The target is a SnoaL-like domain-containing protein from Pseudomonadota, and the sequence here may be a single domain of it.

Target sequence: MRNEVCAVATALIAAFEANDRDEYFSFFAPEARFIFQTVPFVMQSRAIYEAEYDRWVREDGFEVLQCDSTHQQADIYGDSAVFTHQTFTRIRTKAGESAFQERETIIFTRRDGKWMAVHEHLSLMQG

Starting binder, an 86-residue minibinder: GIAELLDELEELAERGARDNPEFRAEFRKFLAEARKGAGEGMTADELMKRHEAFYVEKIDKFPKMARLMHEIAAKINEERQREAQQ

The predicted pose of the binder on its target:
């Protein structure tokens, strides 16, 4: 079960790095919530995050250049899993390139034999 | 319940969009339809789906209302949690 959670998380991260919008969002449950350090409010559902993501691409030229995942850990609690890792993410927008060192928690829940992401929390590592 | 939530959302939107009468008019239309649904037994889950559709439809025209619309979504999610504890 830990290996399966890490494999799903790795595929989610790969889809994000590839800018594969539909594959990326396919990993999330409709009710998923998102806390990003660059967004001043909690995004309260997948549909809302999809709308914001699409605006970032359309209006800001948002593009992921690199997303490296390290220090992966998965803890299983019944039908829920807590996945943590560190990320190095490099992005491009019309304003230029940016890079972030972050710590991320993704909460998964098991649905129909699959692990679906229901919560994502990112924070900066630079303390 | 849903009826009390919709009253709360109305107050939140009237105050939070005080300087945007066009958005307030659109949100009043959303609330009118939501109140009909509440009378027919609409759940907080169903209300959230309607709000998501409203967000997707309106966010490009009212980008400065993003914070308010997320606040509204948070209030709906609080009610969803109460319903789930039944």
């Amino acid at each position: 079960m830990r290996n399966e959670v890490c494999a799903v998380a790795t595929a989610l991260i790969a889809a994000f790095e590839a800018n594969d919008r539909d594959e990326y969002f396919s990993f999330f449950a409709p009710e998923a919530r998102f806390i990003f350090q660059t967004v001043p409010f909690v995004m309260q559902s997948r549909a809302i995050y999809e709308a914001e993501y699409d605006r970032w691409v359309r209006e800001d030229g948002f593009e992921v250049l690199q997303c490296d995942s390290t220090h992966q850990q998965a803890d299983i609690y019944g039908d829920s899993a807590v996945f943590t890792h560190q990320t190095f993410t490099r992005i491009r927008t019309k304003a230029g390139e940016s890079a972030f060192q972050e710590r991320e928690t993704i909460i998964f829940t098991r649905r129909d034999g699959k692990w679906m992401a229901v919560h994502e929390h990112l924070s900066l590592m630079q303390g | 319940g849903i009826a009390e939530l919709l009253d709360e959302l109305e107050e939140l939107a009237e105050r939070g969009a005080r300087d945007n009468p066009e958005f307030r008019a659109e949100f009043r239309k959303f609330l009118a339809e939501a109140r009909k649904g509440a009378g027919e037994g609409m759940t907080a889950d169903e209300l959230m789906k309607r709000h998501e559709a409203f967000y997707v439809e309106k966010i490009d025209k009212f980008p400065k209302m993003a914070r308010l619309m997320h606040e509204i979504a948070a209030k709906i999610n609080e009610e969803r949690q109460r319903e789930a504890q039944q």

The site spans a target loop from P40 to S45 and a helical stretch bearing A47, I48, A51, E52, R55, R58 and E59, with E31 and R33 nearby. The binder faces it with its third and fourth helices. Nothing here has been measured: the structures and all effects on binding are computed. Every replacement is in the binder, and each variant is built on and compared with the best design so far.

Q: How does E52Q+Q81Y look for binding?

A: Poor; predicted binding deteriorates sharply. Binder E52, in helix 3, hydrogen-bonds to target S45 and rests against A47, while binder Q81, in helix 4, only grazes target R33. The variant has no reliable pose. Losing the charge at 52 may matter, but the two replacements cannot be separated.

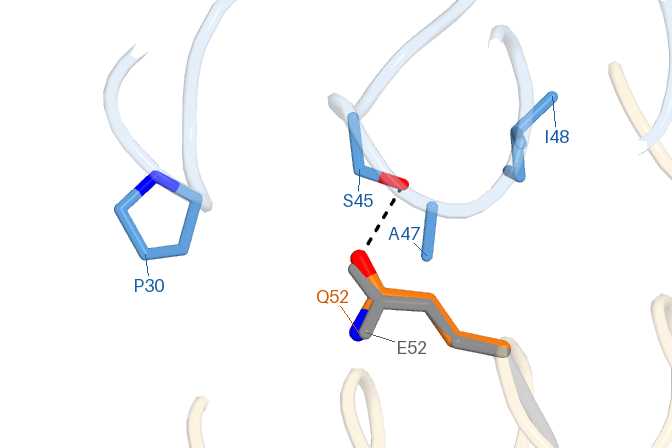
E52Q near target S45, A47 and I48, with the old side chain gray, the new one orange and target residues blue. Each close-up shows one of several predicted models, with close polar atoms joined by dashes; the description keeps to bonds found in a majority of the models.

Q: Would you keep the E52D variant or drop it?

A: Keep it; predicted binding improves, making this the best design so far. Aspartate retains the charge, the hydrogen bond to target S45 and the contact with A47. Binder H70 also gains a hydrogen bond to the target's V42 backbone, so the shorter side chain may let the helices settle better.

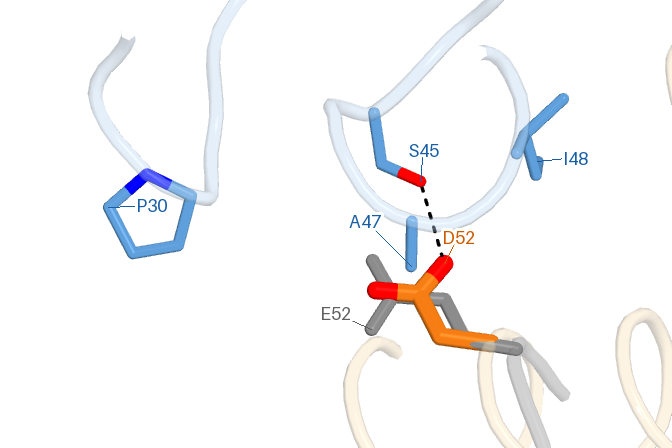
E52D beside target S45, A47 and I48.

Q: What is the expected affinity change for D52E+I59T+A73N?

A: A large decrease. Binder E52 still bonds to target S45, and N73, in helix 4, adds a contact with target I48. But threonine at 59, in helix 3, gives up isoleucine's packing against target R55, and binder H70 loses its backbone bond. Undoing the favorable aspartate probably accounts for part of the loss.

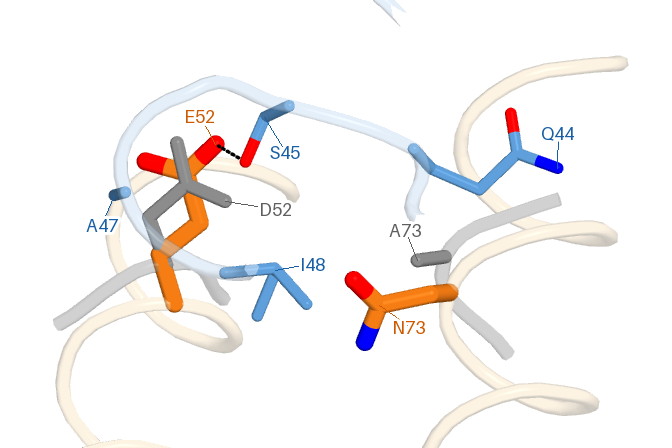
D52E and A73N with target Q44, S45, A47 and I48.

Q: Is A66L+H70N+Q85A likely to make the binder stickier toward the target?

A: Yes, it is predicted to be much stickier, and all three helix 4 replacements carry forward. Binder H70 lay against target F41, M43 and I48; the smaller N70 contacts F41 and Q44, keeps the V42 backbone bond and adds one to the Q44 backbone. An amide suits such exposed backbone groups. Binder L66 reaches target E52 as well as F41, while position 85 makes no lasting contact. No replacement can be credited alone.

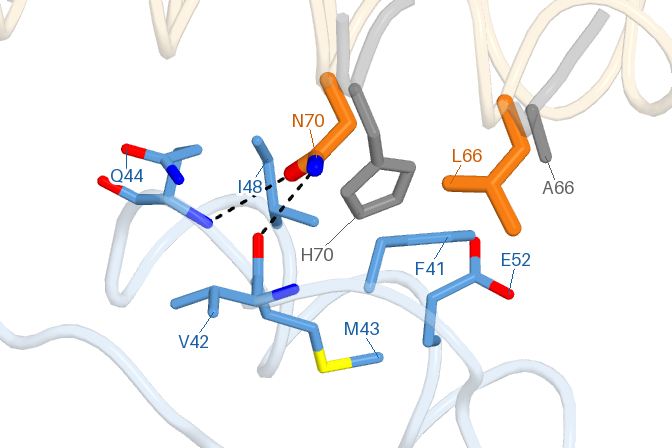
H70N and A66L along target F41 to Q44, I48 and E52.

Q: Would you expect K58L+N70Q+N77D to destabilise the binder–target complex?

A: Yes, severely in the prediction, which yields no dependable pose. Binder K58, in helix 3, has no steady target contact, but N70 and N77, in helix 4, both hydrogen-bond to target Q44. Glutamine may overreach at 70, and aspartate at 77 cannot donate a side-chain hydrogen bond as asparagine can.

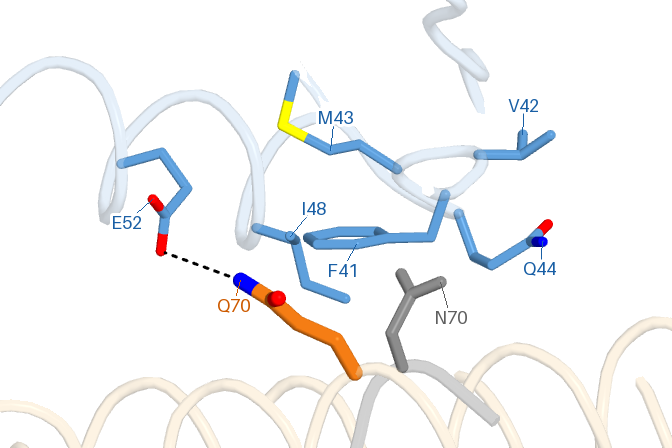
N70Q near target F41, V42, M43 and Q44.

Q: True or false: compared with the best design so far, D52S+D60Q+Q81W changes binding very little.

A: False; predicted binding deteriorates greatly. Binder S52 only brushes target S45, losing the hydrogen bond. Neutral Q60, in helix 3, cannot keep aspartate's salt bridge with target R58, and binder W81 finds no stable partner. Removing both acidic side chains is a plausible cause.

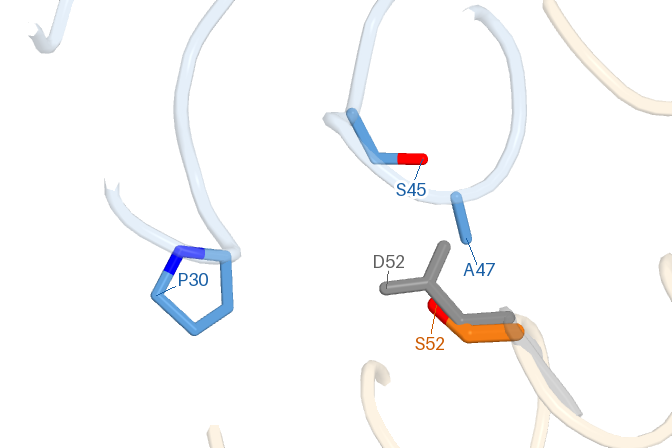
D52S beside target P30, S45 and A47.

Q: How does Y55F+I59L look for binding?

A: Poor; computed binding weakens. In helix 3, F55 keeps tyrosine's packing on target I48 and A51 but lacks the hydroxyl that bonds to target E52. Binder L59 meets target A51 and R55 more fully than isoleucine did, so the missing hydrogen bond is the more apparent cost.

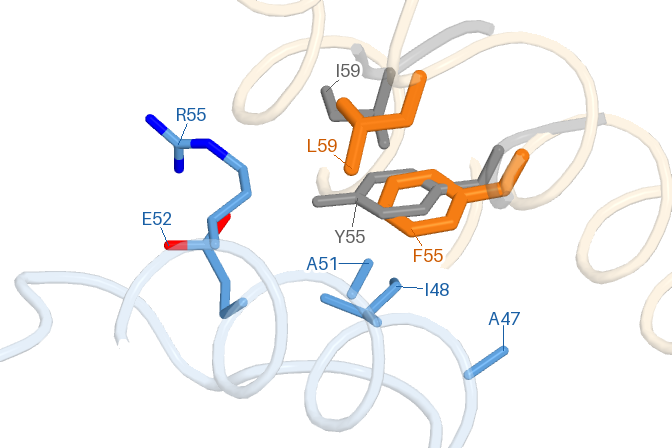
Y55F and I59L facing target I48, A51, E52 and R55.

Q: Would you keep the Y55A+L66P+N70S variant or drop it?

A: Drop it; predicted binding suffers badly, and no convincing pose emerges. Alanine removes the binder ring covering target I48 and A51, proline may distort helix 4 beside target F41, and serine may be too short for N70's bonds to the target backbone. Any of these could be responsible.

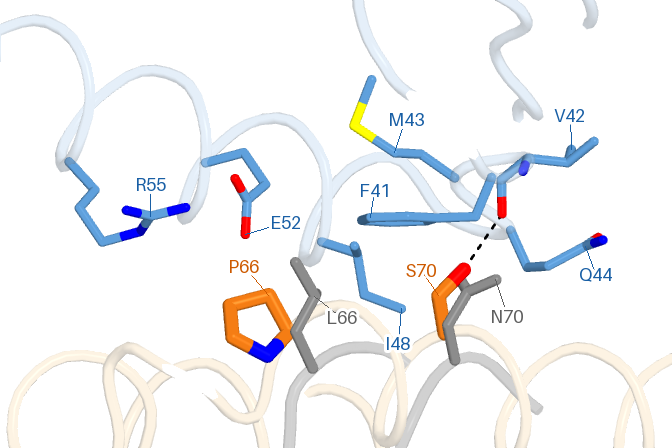
N70S and L66P near target F41 to Q44 and E52.

Q: What is the expected affinity change for V56I+R80K?

A: An increase, so both replacements join the best design so far. Binder I56, in helix 3, skims target A51 as well as A47, and K80, in helix 4, stays as marginal to target E31 as arginine was. Binder Y55 gains packing on target E52, and I59 on A51 and E52, although L66 loses that E52 contact and N70 its V42 bond. Helix 3 may be seated more snugly.

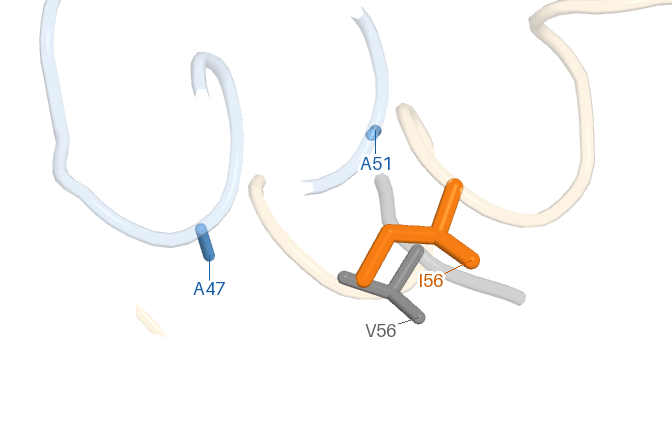
V56I next to target A47 and A51.

Q: Is Y55F+N70L+A73G likely to make the binder stickier?

A: No, it is predicted to be far less sticky. Binder F55 again loses the bond to target E52. Binder L70 lies against target P40 and F41, with no polar group to bond to the Q44 backbone, and G73 nearly loses touch with Q44. Nonpolar contact seems a poor substitute for these hydrogen bonds.

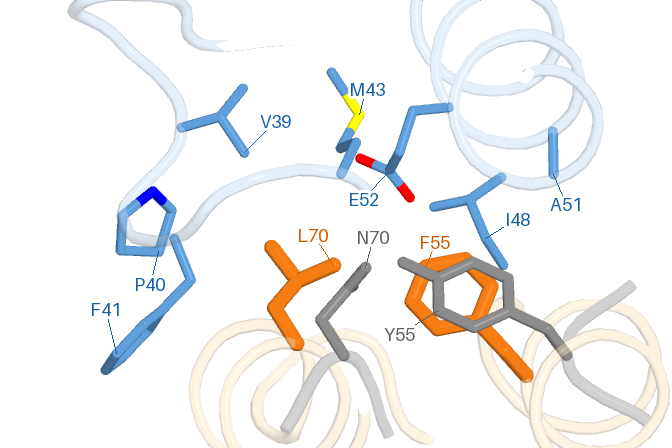
N70L and Y55F with target P40, F41, I48, A51 and E52.

Q: Would you expect D19K+L66A+K80R to destabilise the complex?

A: No, predicted stability stays about the same, and the best design so far stands. Binder position 19, in a loop, has no steady target contact, R80 only grazes target E31, and A66 still meets target F41. Leucine's extra bulk appears dispensable here, which points toward N70 in the earlier gain without proving it.

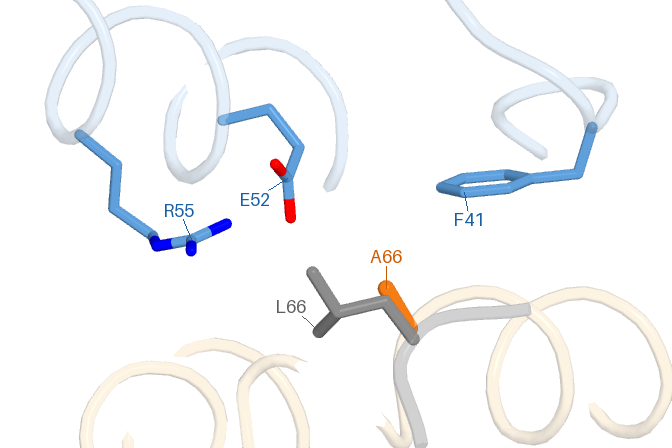
L66A near target F41, E52 and R55.

Q: True or false: A74I changes binding very little.

A: False; modelled binding deteriorates sharply. Both side chains sit against target Q44 from helix 4. Binder N70 regains its bond to target V42, while Y55 loses packing on target E52. These small shifts hardly explain the drop, though a branched side chain may crowd Q44.

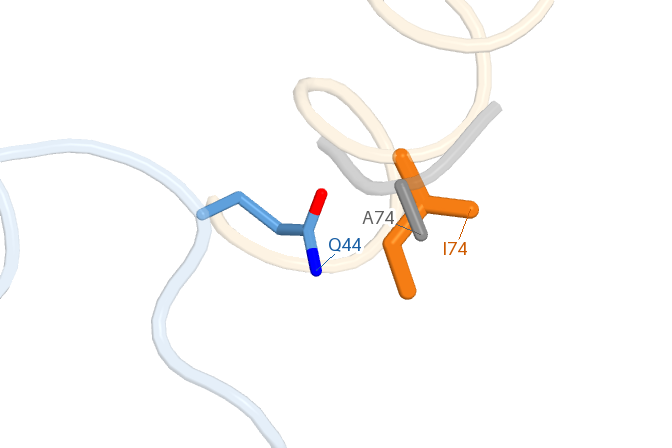
A74I against target Q44.

Q: How does Y55K look for binding?

A: Very poor; predicted binding falls steeply, with no trustworthy pose. Lysine could in principle pair with target E52, but its flexible chain probably cannot replace tyrosine's flat ring over target I48 and A51.

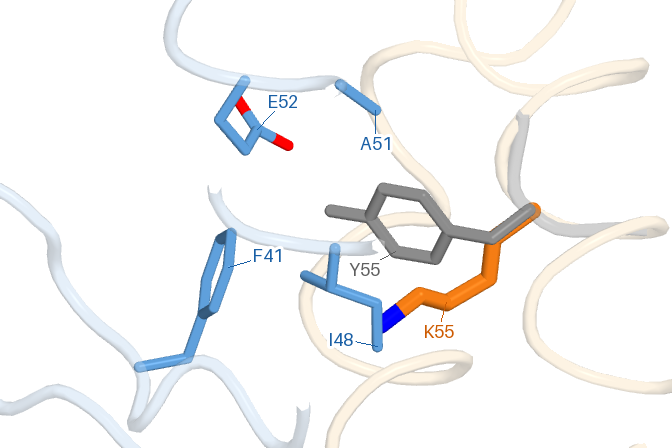
Y55K laid onto the earlier design's pose, near target I48, A51 and E52.

Q: Would you keep the D52Y variant or drop it?

A: Drop it; predicted binding suffers heavily, and the binder finds no settled placement. Tyrosine removes the charge and puts a large ring where a compact aspartate meets target S45 and A47, probably more than that space can take.

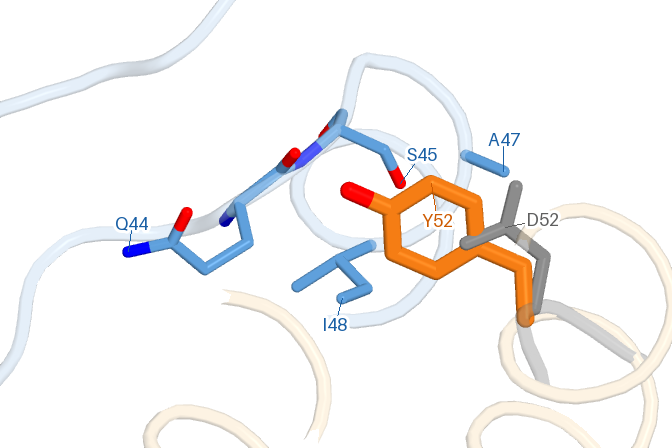
D52Y laid onto the earlier design's pose, by target Q44, S45, A47 and I48.

Q: What is the expected affinity change for D52N?

A: A large decrease. Asparagine keeps the bond to target S45 and the contact with A47, and only binder Y55's packing on target E52 disappears. The contacts do not account for so big a loss. Since the two side chains are nearly the same shape, the negative charge itself seems to matter.

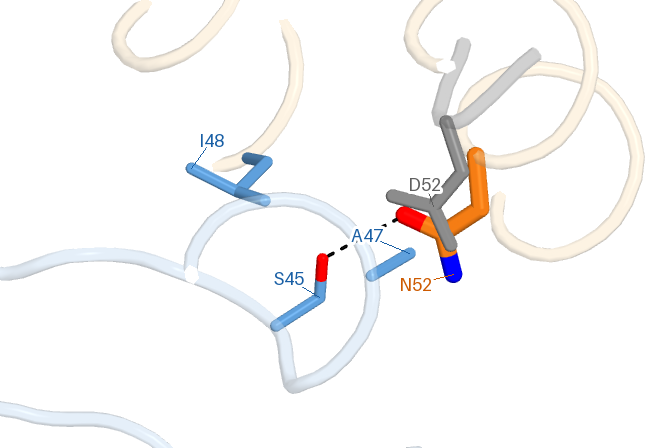
D52N beside target S45, A47 and I48.

Q: Is D52L+L66M likely to make the binder stickier?

A: No, much less sticky by prediction, and without a reliable pose. Leucine at 52 offers neither a charge nor a hydrogen bond to target S45. Methionine at 66, by target F41, is a milder change, so suspicion falls mainly on the leucine.

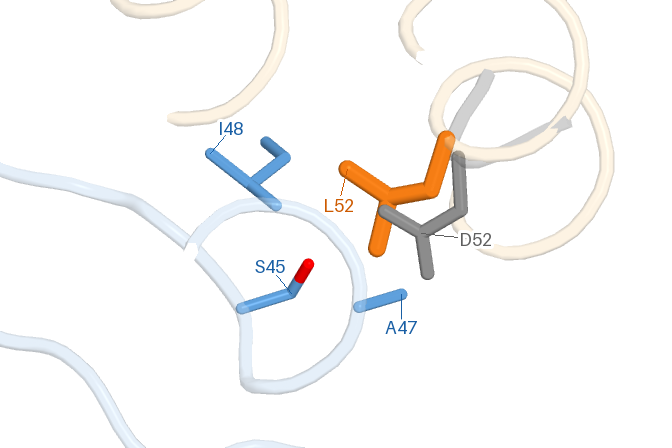
D52L laid onto the earlier design's pose, near target S45, A47 and I48.

Q: Would you expect Y55W+D60N+N77W to destabilise the complex?

A: Yes, the computed loss is large, and the pose is uncertain. Bulky tryptophans replace the binder residues that hydrogen-bond to target E52 and Q44, while N60 removes the charge paired with target R58. With all these disturbed together, the blame cannot be divided.

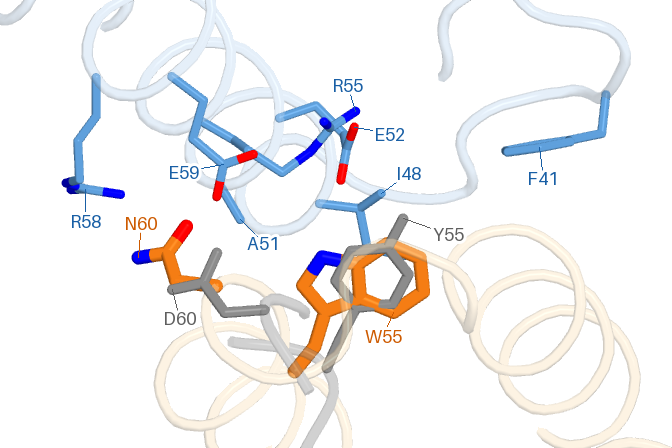
Y55W and D60N with target I48, A51, E52, R55, R58 and E59.

Q: True or false: L66G+R67P+K80R changes binding very little.

A: False; predicted binding deteriorates. Binder G66 nearly loses target F41. Binder P67 still meets F41 but gives up arginine's packing and backbone hydrogen bond at target P40, and R80 remains peripheral. Binder D60 gains a salt bridge with target R55, yet glycine and proline may also unsettle helix 4.

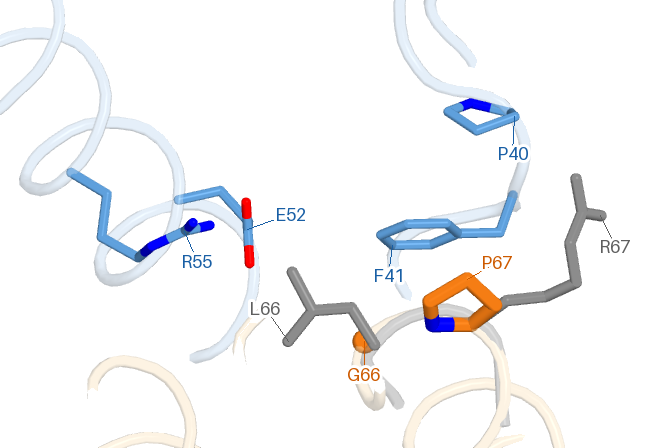
R67P and L66G near target P40 and F41.

Q: How does D52N+D60S look for binding?

A: Poor; predicted binding drops greatly. Binder N52 again holds its bond to target S45, while S60 loses the salt bridge with target R58, and binder Y55 and I59 shed some packing. D52N alone already brings a large predicted loss, so the cost of D60S is unclear.

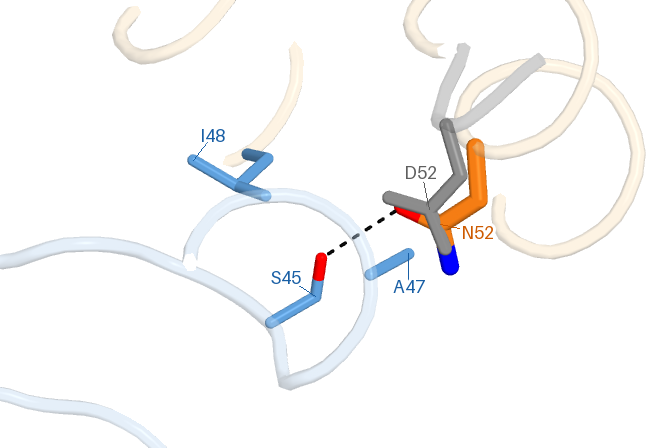
D52N with target S45, A47 and I48.

The best design overall is the V56I+R80K variant, which differs from the start by E52D+V56I+A66L+H70N+R80K+Q85A. It is predicted to bind far better than the starting binder, with a confidently modelled interface.

Final sequence: GIAELLDELEELAERGARDNPEFRAEFRKFLAEARKGAGEGMTADELMKRHDAFYIEKIDKFPKMLRLMNEIAAKINEEKQREAAQ

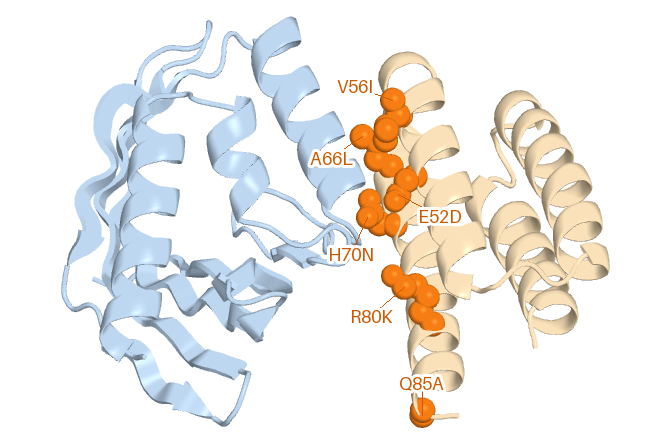
The whole final complex, with the target pale blue, the binder pale orange and side chains that differ from the start as orange spheres.

Q: What does this target want from a binder?

A: On helix 3, the predictions favor a short acidic side chain at binder position 52, facing target S45 and A47: aspartate beats glutamate, and every variant with a neutral residue there fares much worse. They favor tyrosine at 55, its ring on target I48 and A51 and its hydroxyl bonded to target E52. Binder I59 packs along the same target helix and D60 pairs with target R58, though neither is tested alone.

On helix 4, they favor asparagines at 70 and 77 to hydrogen-bond with target Q44, with small alanines at 73 and 74 between them. Binder R67 holds target P40 and F41, and either leucine or alanine serves at 66; of these positions, only 74 is tested alone. The predictions argue against removing the charge at 52, adding bulk at 74, giving up the hydrogen-bonding groups at 55, 70 and 77, and putting glycine or proline into helix 4.